The nanobody covers a largely helical surface of a DUF982 domain-containing protein from Phyllobacterium, where nonpolar side chains lie among charged ones.

Target: MDDYRPFKIISVLRDGKSIGITSAYDAARYILEQWPEDAVGPKLETAKIILLKSLAHECSAAVARVAFVEGAKEAGIYIETSLRPPPTAKHGQRLGKRKPARRA

Starting nanobody: EVQLVESGGGQVETGGSLRLSCQASGSLSSKSMVAWFRQRPGKEREFVATIDNSTGSTTYGSSVKGRFTISRDNAKSTVYLQMNSLKPEDTAVYYCYAITSRSESWGQGTQVTVSS

Here is the predicted structure of the unmutated complex.
């Protein structure tokens, strides 16, 4: 069953940039490729297991999301999204932010 | 793209041992995780063990901790599951799973049968 197990976006800090992670699969890949090598701890180890379980449908994507957030907090890379408004909210979307209704 | 081939399954008596192998068809990146899952008759697939190839860190499901050992041989691109003190409850199809930055792969599974 090839299912990435999407979840609500998590933002993490990498080299001064915010990186968005939107699935259990992407979270597992981020751990493999981008995780700070000196930021190992019990929350990261738990996150690895729960992400694998979610990819195998043994638990929900939401449970995996919580575990990844705890690992990211332990590593000091987690970004609270409520701290900053989205930068694109002020451009070009004044009229209700609706898609054109099938007439274009 | 990585292809995984499990081997080492078979029939064994209660209390016996088996070693499963999961061989990757090419080089398995050091930045990978390999896991074993199993599906017991009439049950959902469950986590058995994992090794993070980048760190060597291993973790086990509670039902197998202390009896099963996951290990690796990087030169052969192979991950092993040593299963000791086998019980009838360990009867299942065992699947190898690998995840890398570019792909995920499942093996086709190998049957393990533990007789009373």
């Amino acid at each position: 069953m090839d299912d990435y197990r999407p979840f609500k976006i998590i933002s993490v800090l990498r080299d001064g940039k915010s990186i968005g992670i939107t699935s259990a699969y992407d979270a597992a890949r981020y751990i493999l490729e981008q995780w700070p090598e000196d930021a190992v701890g019990p929350k990261l180890e738990t996150a690895k297991i729960i992400l694998l379980k979610s990819l195998a449908h043994e638990c929900s994507a939401a449970v995996a999301r919580v575990a990844f957030v705890e690992g990211a907090k332990e590593a000091g890379i987690y970004i609270e999204t409520s701290l900053r408004p989205p930068p694109t909210a002020k451009h070009g979307q004044r009229l209700g932010k609706r898609k054109p209704a099938r007439r274009a | 793209e990585v292809q995984l081939v499990e081997s080492g399954g078979g029939q064994v008596e209660t209390g016996g041992s088996l070693r499963l192998s999961c061989q990757a068809s090419g080089s398995l990146s050091s930045k990978s995780m390999v896991a074993w899952f199993r599906q017991r008759p009439g049950k959902e697939r469950e986590f058995v063990a994992t090794i993070d190839n980048s760190t060597g860190s291993t973790t086990y499901g509670s039902s197998v901790k202390g009896r099963f050992t996951i290990s690796r041989d990087n030169a052969k691109s192979t991950v092993y599951l040593q299963m000791n003190s086998l019980k009838p409850e360990d009867t299942a199809v065992y699947y190898c799973y690998a995840i890398t930055s570019r792909s995920e792969s499942w093996g086709q599974g190998t049957q393990v049968t533990v007789s009373s």

Numbering runs sequentially along each chain, not by an antibody scheme. All structures and outcomes here are computed predictions, not measurements. Each step makes substitutions in the binder's parent sequence, the best design so far.

## Step 1: I99F

Of the parent sequence and the I99F variant, neither is predicted to be the better binder. In CDR3, I99 rests against the target's Y25 and L32. Phenylalanine also reaches target A28, R29 and L55, but the wider contact brings no evident gain, so isoleucine stays.

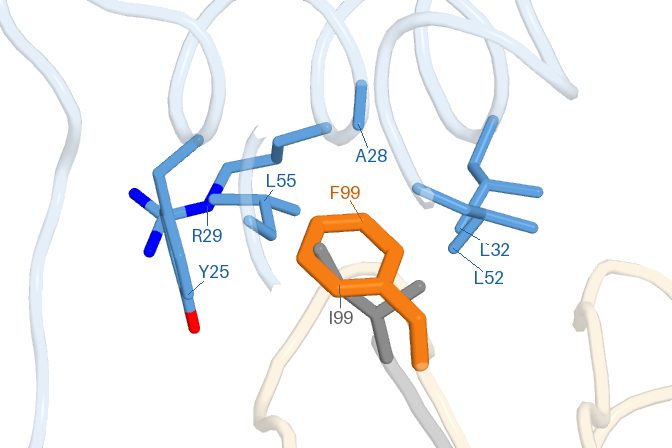
I99F with target Y25, A28, R29, L32 and L55, showing the old side chain in gray, the new in orange and target residues in blue. Here and below, any dashes link polar atoms that lie close in one sampled model; only those that persist from model to model count as bonds in the text.

## Step 2: K31W/S101V

K31W/S101V leaves the nanobody a far weaker predicted binder. In the parent, K31 of CDR1 touches target L32 and E33, while S101 of CDR3 hydrogen-bonds to target R29 and E33. The variant cannot be placed reliably, and either substitution could be responsible.

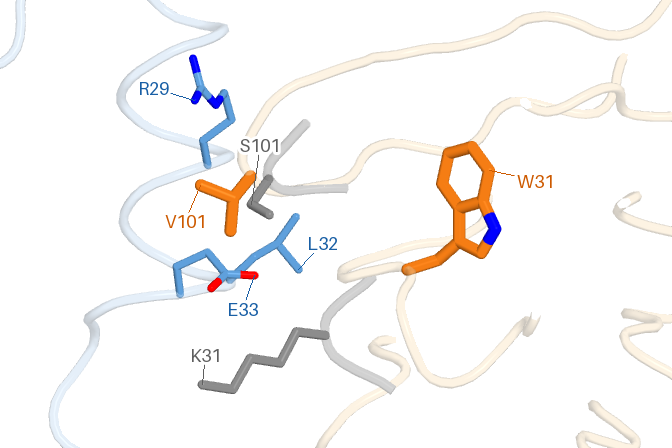
K31W/S101V laid onto the parent's pose, with target R29, L32 and E33.

## Step 3: S101P

The S101P variant is expected to bind the target better. Proline gives up serine's hydrogen bond to target E33 but still lies against that residue and keeps the backbone bond to target R29. Its ring may hold CDR3 in a suitable shape. S101P joins the parent sequence.

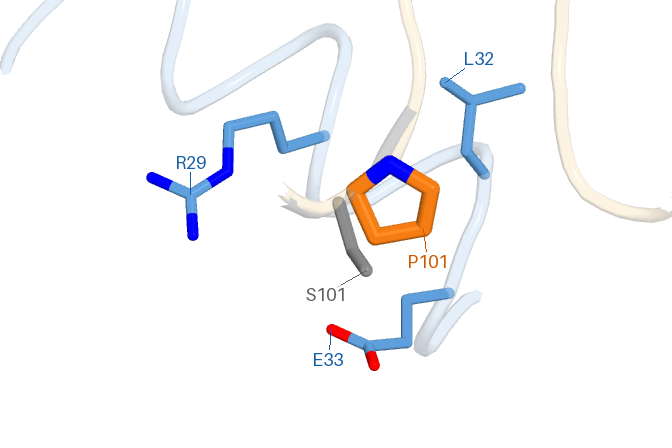
S101P with target R29, L32 and E33.

## Step 4: S103N

Between the parent and S103N, the prediction finds little to choose. This CDR3 position hydrogen-bonds to target Y25 through the backbone, which either residue can supply. Serine is retained.

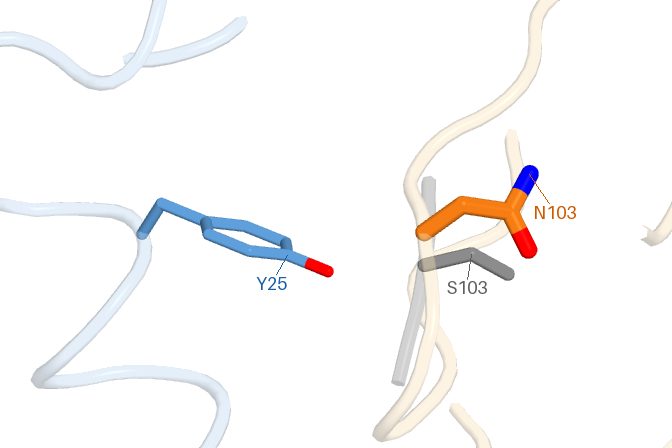
S103N with target Y25.

## Step 5: D52Y

D52Y makes the modelled binding far weaker. D52 in CDR2 forms a salt bridge with the target's K48. Tyrosine removes the charge and adds bulk, either of which could explain why the variant finds no dependable position on the target.

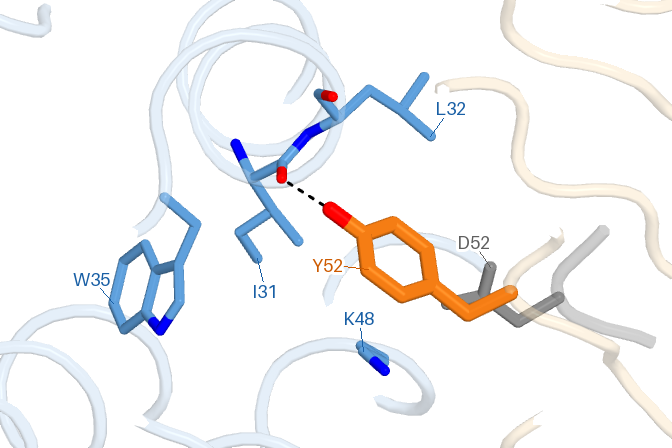
D52Y with target I31, L32, W35 and K48.

## Step 6: P101R

The P101R variant is predicted to bind far worse. Arginine still touches target E33, but the backbone hydrogen bond to target R29, which both serine and proline make, is gone. Local loop geometry seems to matter more than offering the glutamate an opposite charge.

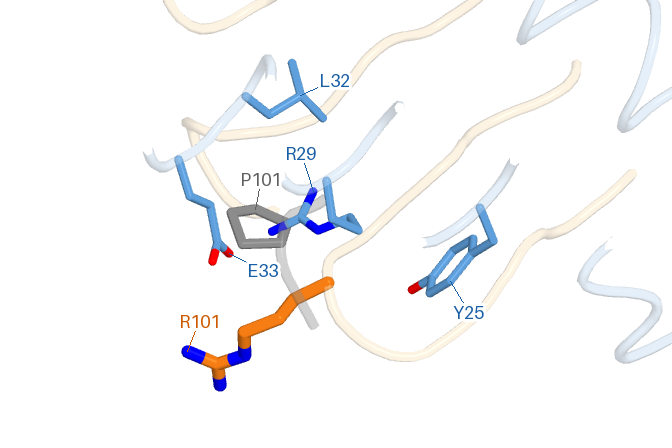
P101R with target Y25, R29, L32 and E33.

## Step 7: M33F

Of the parent and the M33F variant, the variant is the better predicted binder. In CDR1, methionine lies against target L32 and K48. Phenylalanine keeps these and adds target A28 and I31, plausibly filling the nonpolar patch more completely.

Binder I99 also gains target A28 and L52, and binder T100 gains a backbone bond to target Y25, although binder F37 loses touch with L52. M33F is carried forward.

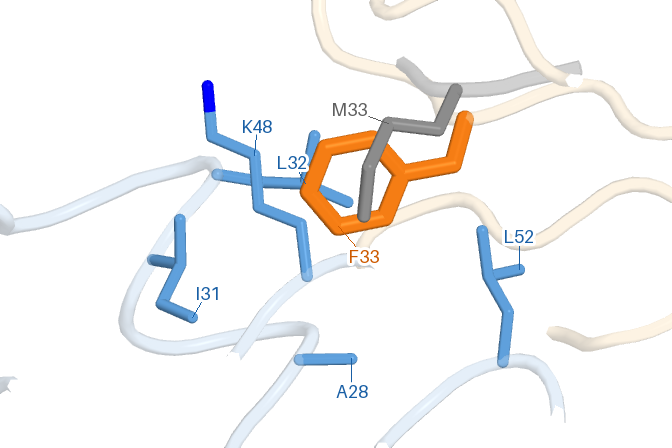
M33F with target A28, I31, L32, K48 and L52.

## Step 8: R102K

R102K yields a weaker binder in the prediction. Either side chain at this CDR3 position only grazes target Y25. However, the contacts just gained by binder I99 and T100 disappear, suggesting that arginine helps support the loop.

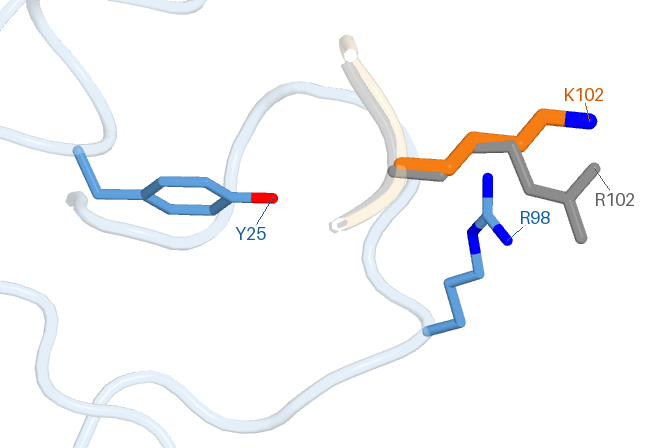
R102K with target Y25 and R98, the parent laid onto the variant's pose.

## Step 9: F33Q/T59I

The F33Q/T59I variant is expected to bind far worse. Polar glutamine replaces the ring on the nonpolar patch, while isoleucine replaces a CDR2 threonine that touches target I49. No convincing complex emerges. Losing the ring is a plausible cause, but the effects cannot be separated.

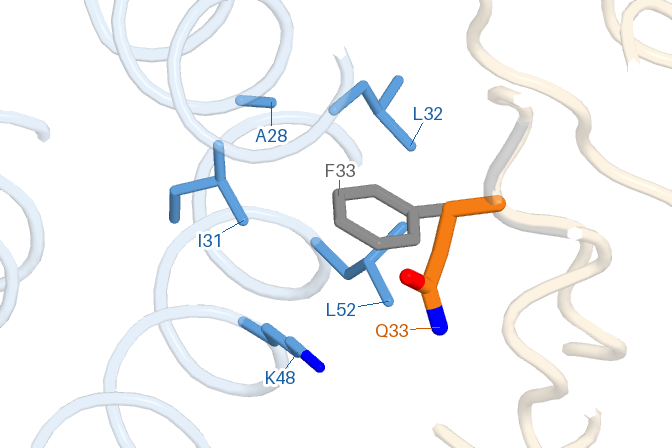
F33Q laid onto the parent's pose, with target A28, I31, L32, K48 and L52.

## Step 10: N53L

Compared with N53L, the parent is the better predicted binder. Neither residue at this CDR2 position makes lasting contact with the target. Binder D52 gains packing against target K48 and binder I99 loses target A28, but these shifts do not clearly explain the result.

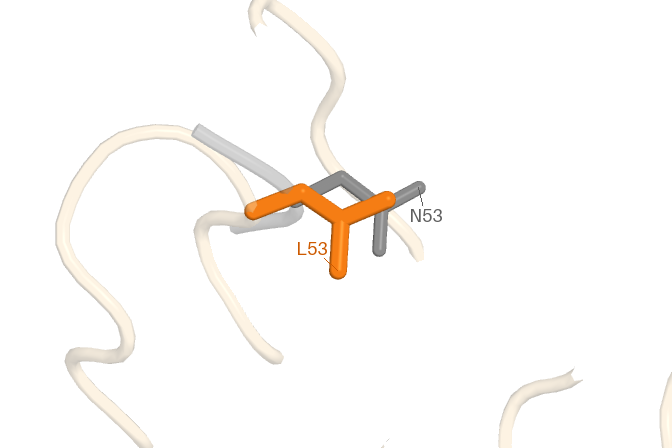
N53L, with no target residue near enough to draw.

## Step 11: A35V/R102G

A35V/R102G leaves the computed binding far weaker, and the variant's placement is uncertain. A35 in CDR1 sits against target L52, where valine may be too large. Glycine at binder position 102 could loosen CDR3. Either or both may be at fault.

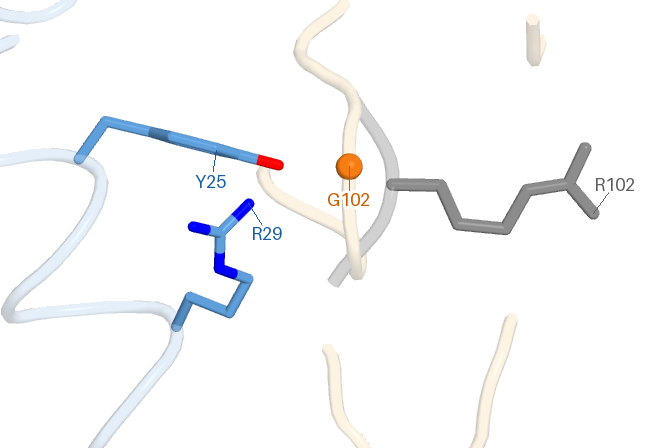
R102G laid onto the parent's pose, with target Y25 and R29.

## Step 12: T55E

The T55E variant binds far worse, according to the prediction. T55 in CDR2 only brushes target K48. A glutamate might seem a natural partner for that lysine, yet no reliable binding position is found. The contacts do not explain so large a loss.

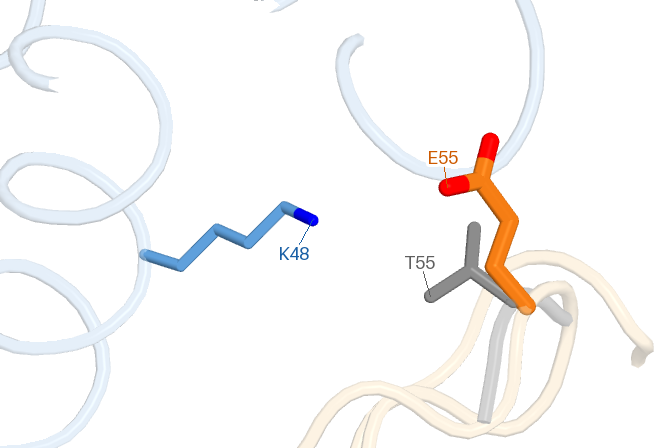
T55E laid onto the parent's pose, with target K48.

## Step 13: Y97D

Of the parent and Y97D, the parent is predicted to bind far better. Y97, at the base of CDR3, covers target L52 and L55. Aspartate would put a small, charged group against these leucines, a likely reason the variant has no well-defined fit.

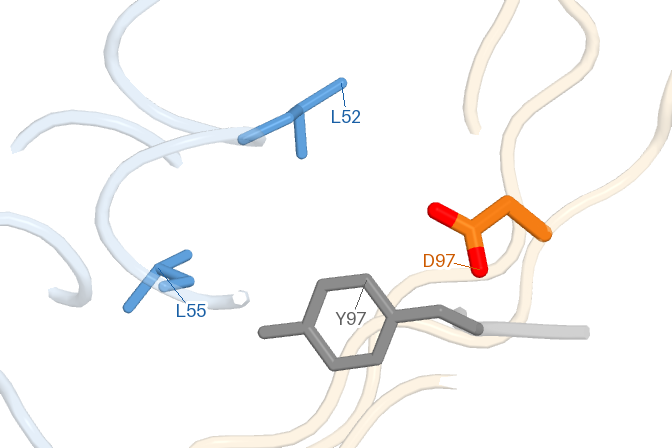
Y97D with target L52 and L55.

## Step 14: F33V

F33V makes the nanobody a far weaker predicted binder, with no trustworthy placement. Valine is nonpolar but short, and probably cannot span target A28, I31, L32 and K48 as phenylalanine does. Since the longer methionine is also workable, the position seems to need reach as well as hydrophobicity.

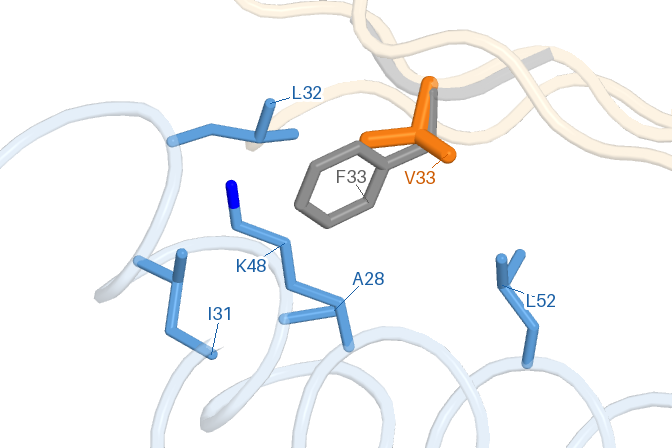
F33V laid onto the parent's pose, with target A28, I31, L32, K48 and L52.

## Step 15: S32D

The S32D variant is expected to bind far worse. The binder's S32, in CDR1, makes only glancing contact with the target's L32, and the variant settles into no clear position. A negative charge may be unwelcome here, though the contacts offer little evidence.

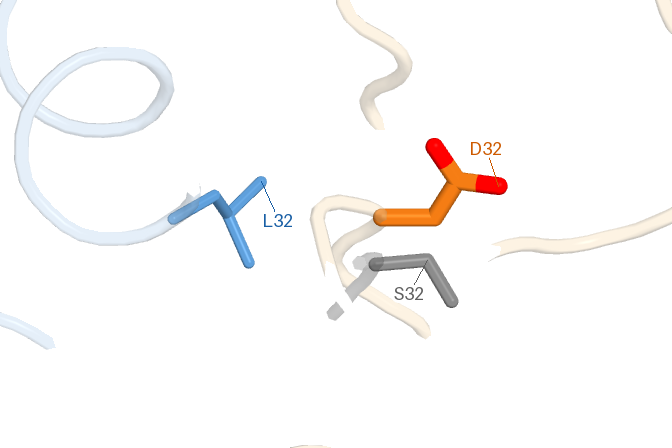
S32D laid onto the parent's pose, with target L32.

## Step 16: S103G/E104H

Of the parent and S103G/E104H, the variant is by far the better predicted binder. In CDR3, E104 sits near the like-charged target D3. Histidine instead hydrogen-bonds to the backbone of D3 and nestles against target D3, Y4 and Y25. G103 keeps the backbone bond to Y25, and binder F37 regains target L52.

Relief of repulsion and new packing could explain the gain, but glycine may also help the loop adjust. Both substitutions enter the parent sequence.

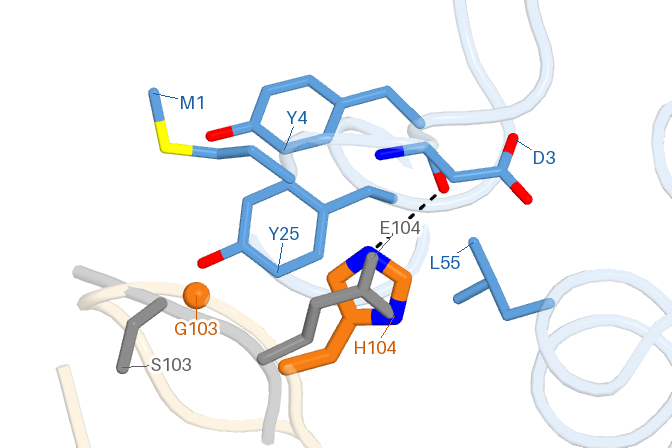
S103G/E104H with target M1, D3, Y4, Y25 and L55.

## Step 17: S32K

S32K leaves an about equally good binder in the prediction. Like serine, lysine scarcely meets target L32. Its tolerance suggests that aspartate's trouble here lies in charge or local shape more than size. The parent keeps serine.

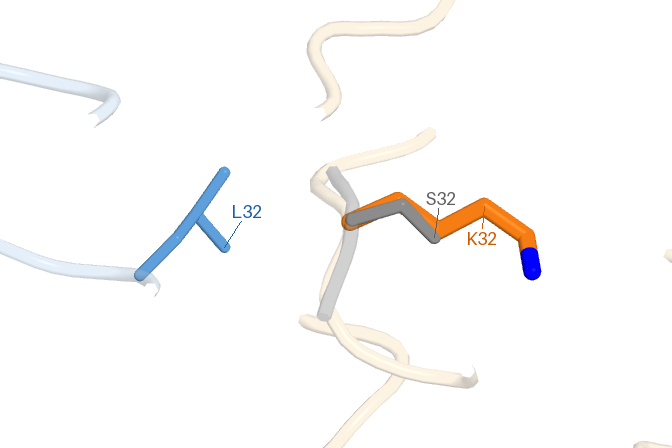
S32K with target L32.

## Step 18: H104D

The H104D variant is predicted to bind far worse. Aspartate still touches target Y25, but loses histidine's contacts with target D3 and Y4 and lies near the like-charged target D2. Binder R45 also loses its bond to the backbone of target A56. Both acids tried at position 104 end up beside a target aspartate, supporting the inference that negative charge is a poor match.

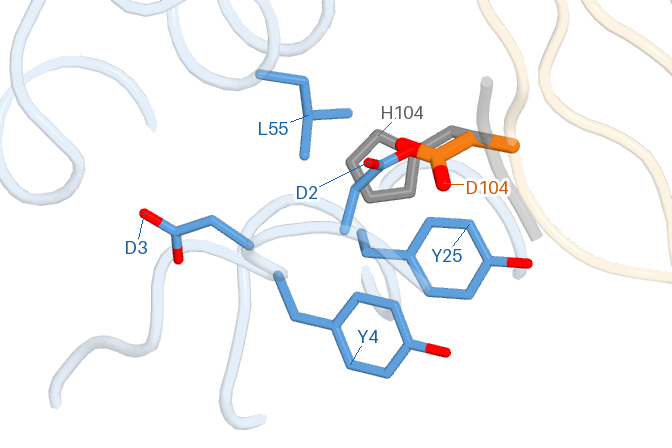
H104D with target D2, D3, Y4, Y25 and L55.

## What this target wants

The best design is the one from step 16, carrying M33F/S101P/S103G/E104H. It is predicted to bind far better than the starting nanobody, with a confidently modelled interface.

Final nanobody: EVQLVESGGGQVETGGSLRLSCQASGSLSSKSFVAWFRQRPGKEREFVATIDNSTGSTTYGSSVKGRFTISRDNAKSTVYLQMNSLKPEDTAVYYCYAITPRGHSWGQGTQVTVSS

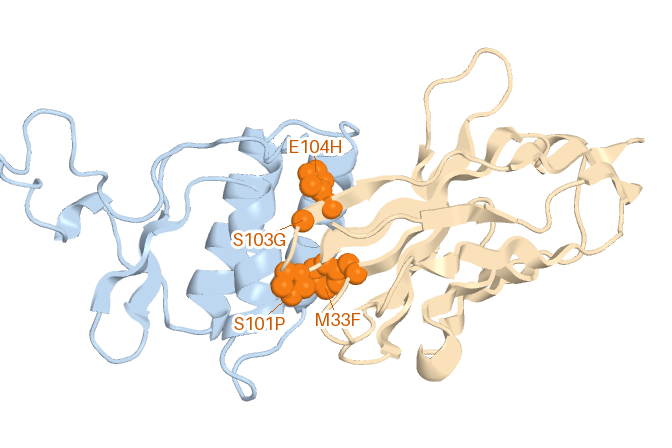
The final complex, with the target pale blue, the binder pale orange and the side chains changed from the start as orange spheres.

The predictions favor broad nonpolar coverage of the target's helices. That means a large hydrophobic side chain at binder position 33 against target L32 and K48, tyrosine at 97 over target L52 and L55, and isoleucine or phenylalanine at 99. Framework residues F37, F47 and W106, never varied here, extend the interface over target L52, K53, A56 and E58.

Around this core, they favor binder D52 paired with target K48, and a CDR3 whose backbone bonds to target Y25 and R29. Proline at 101 and arginine at 102 suit that loop, as does glycine at 103 together with histidine at 104, facing the target's acidic N-terminus.

They disfavor acids at binder positions 32, 55, 97 and 104, a short side chain at 33, tyrosine at 52, leucine at 53 and arginine at 101. Extra contacts alone do not ensure a predicted gain, and positions that hardly touch the target are not necessarily free to change.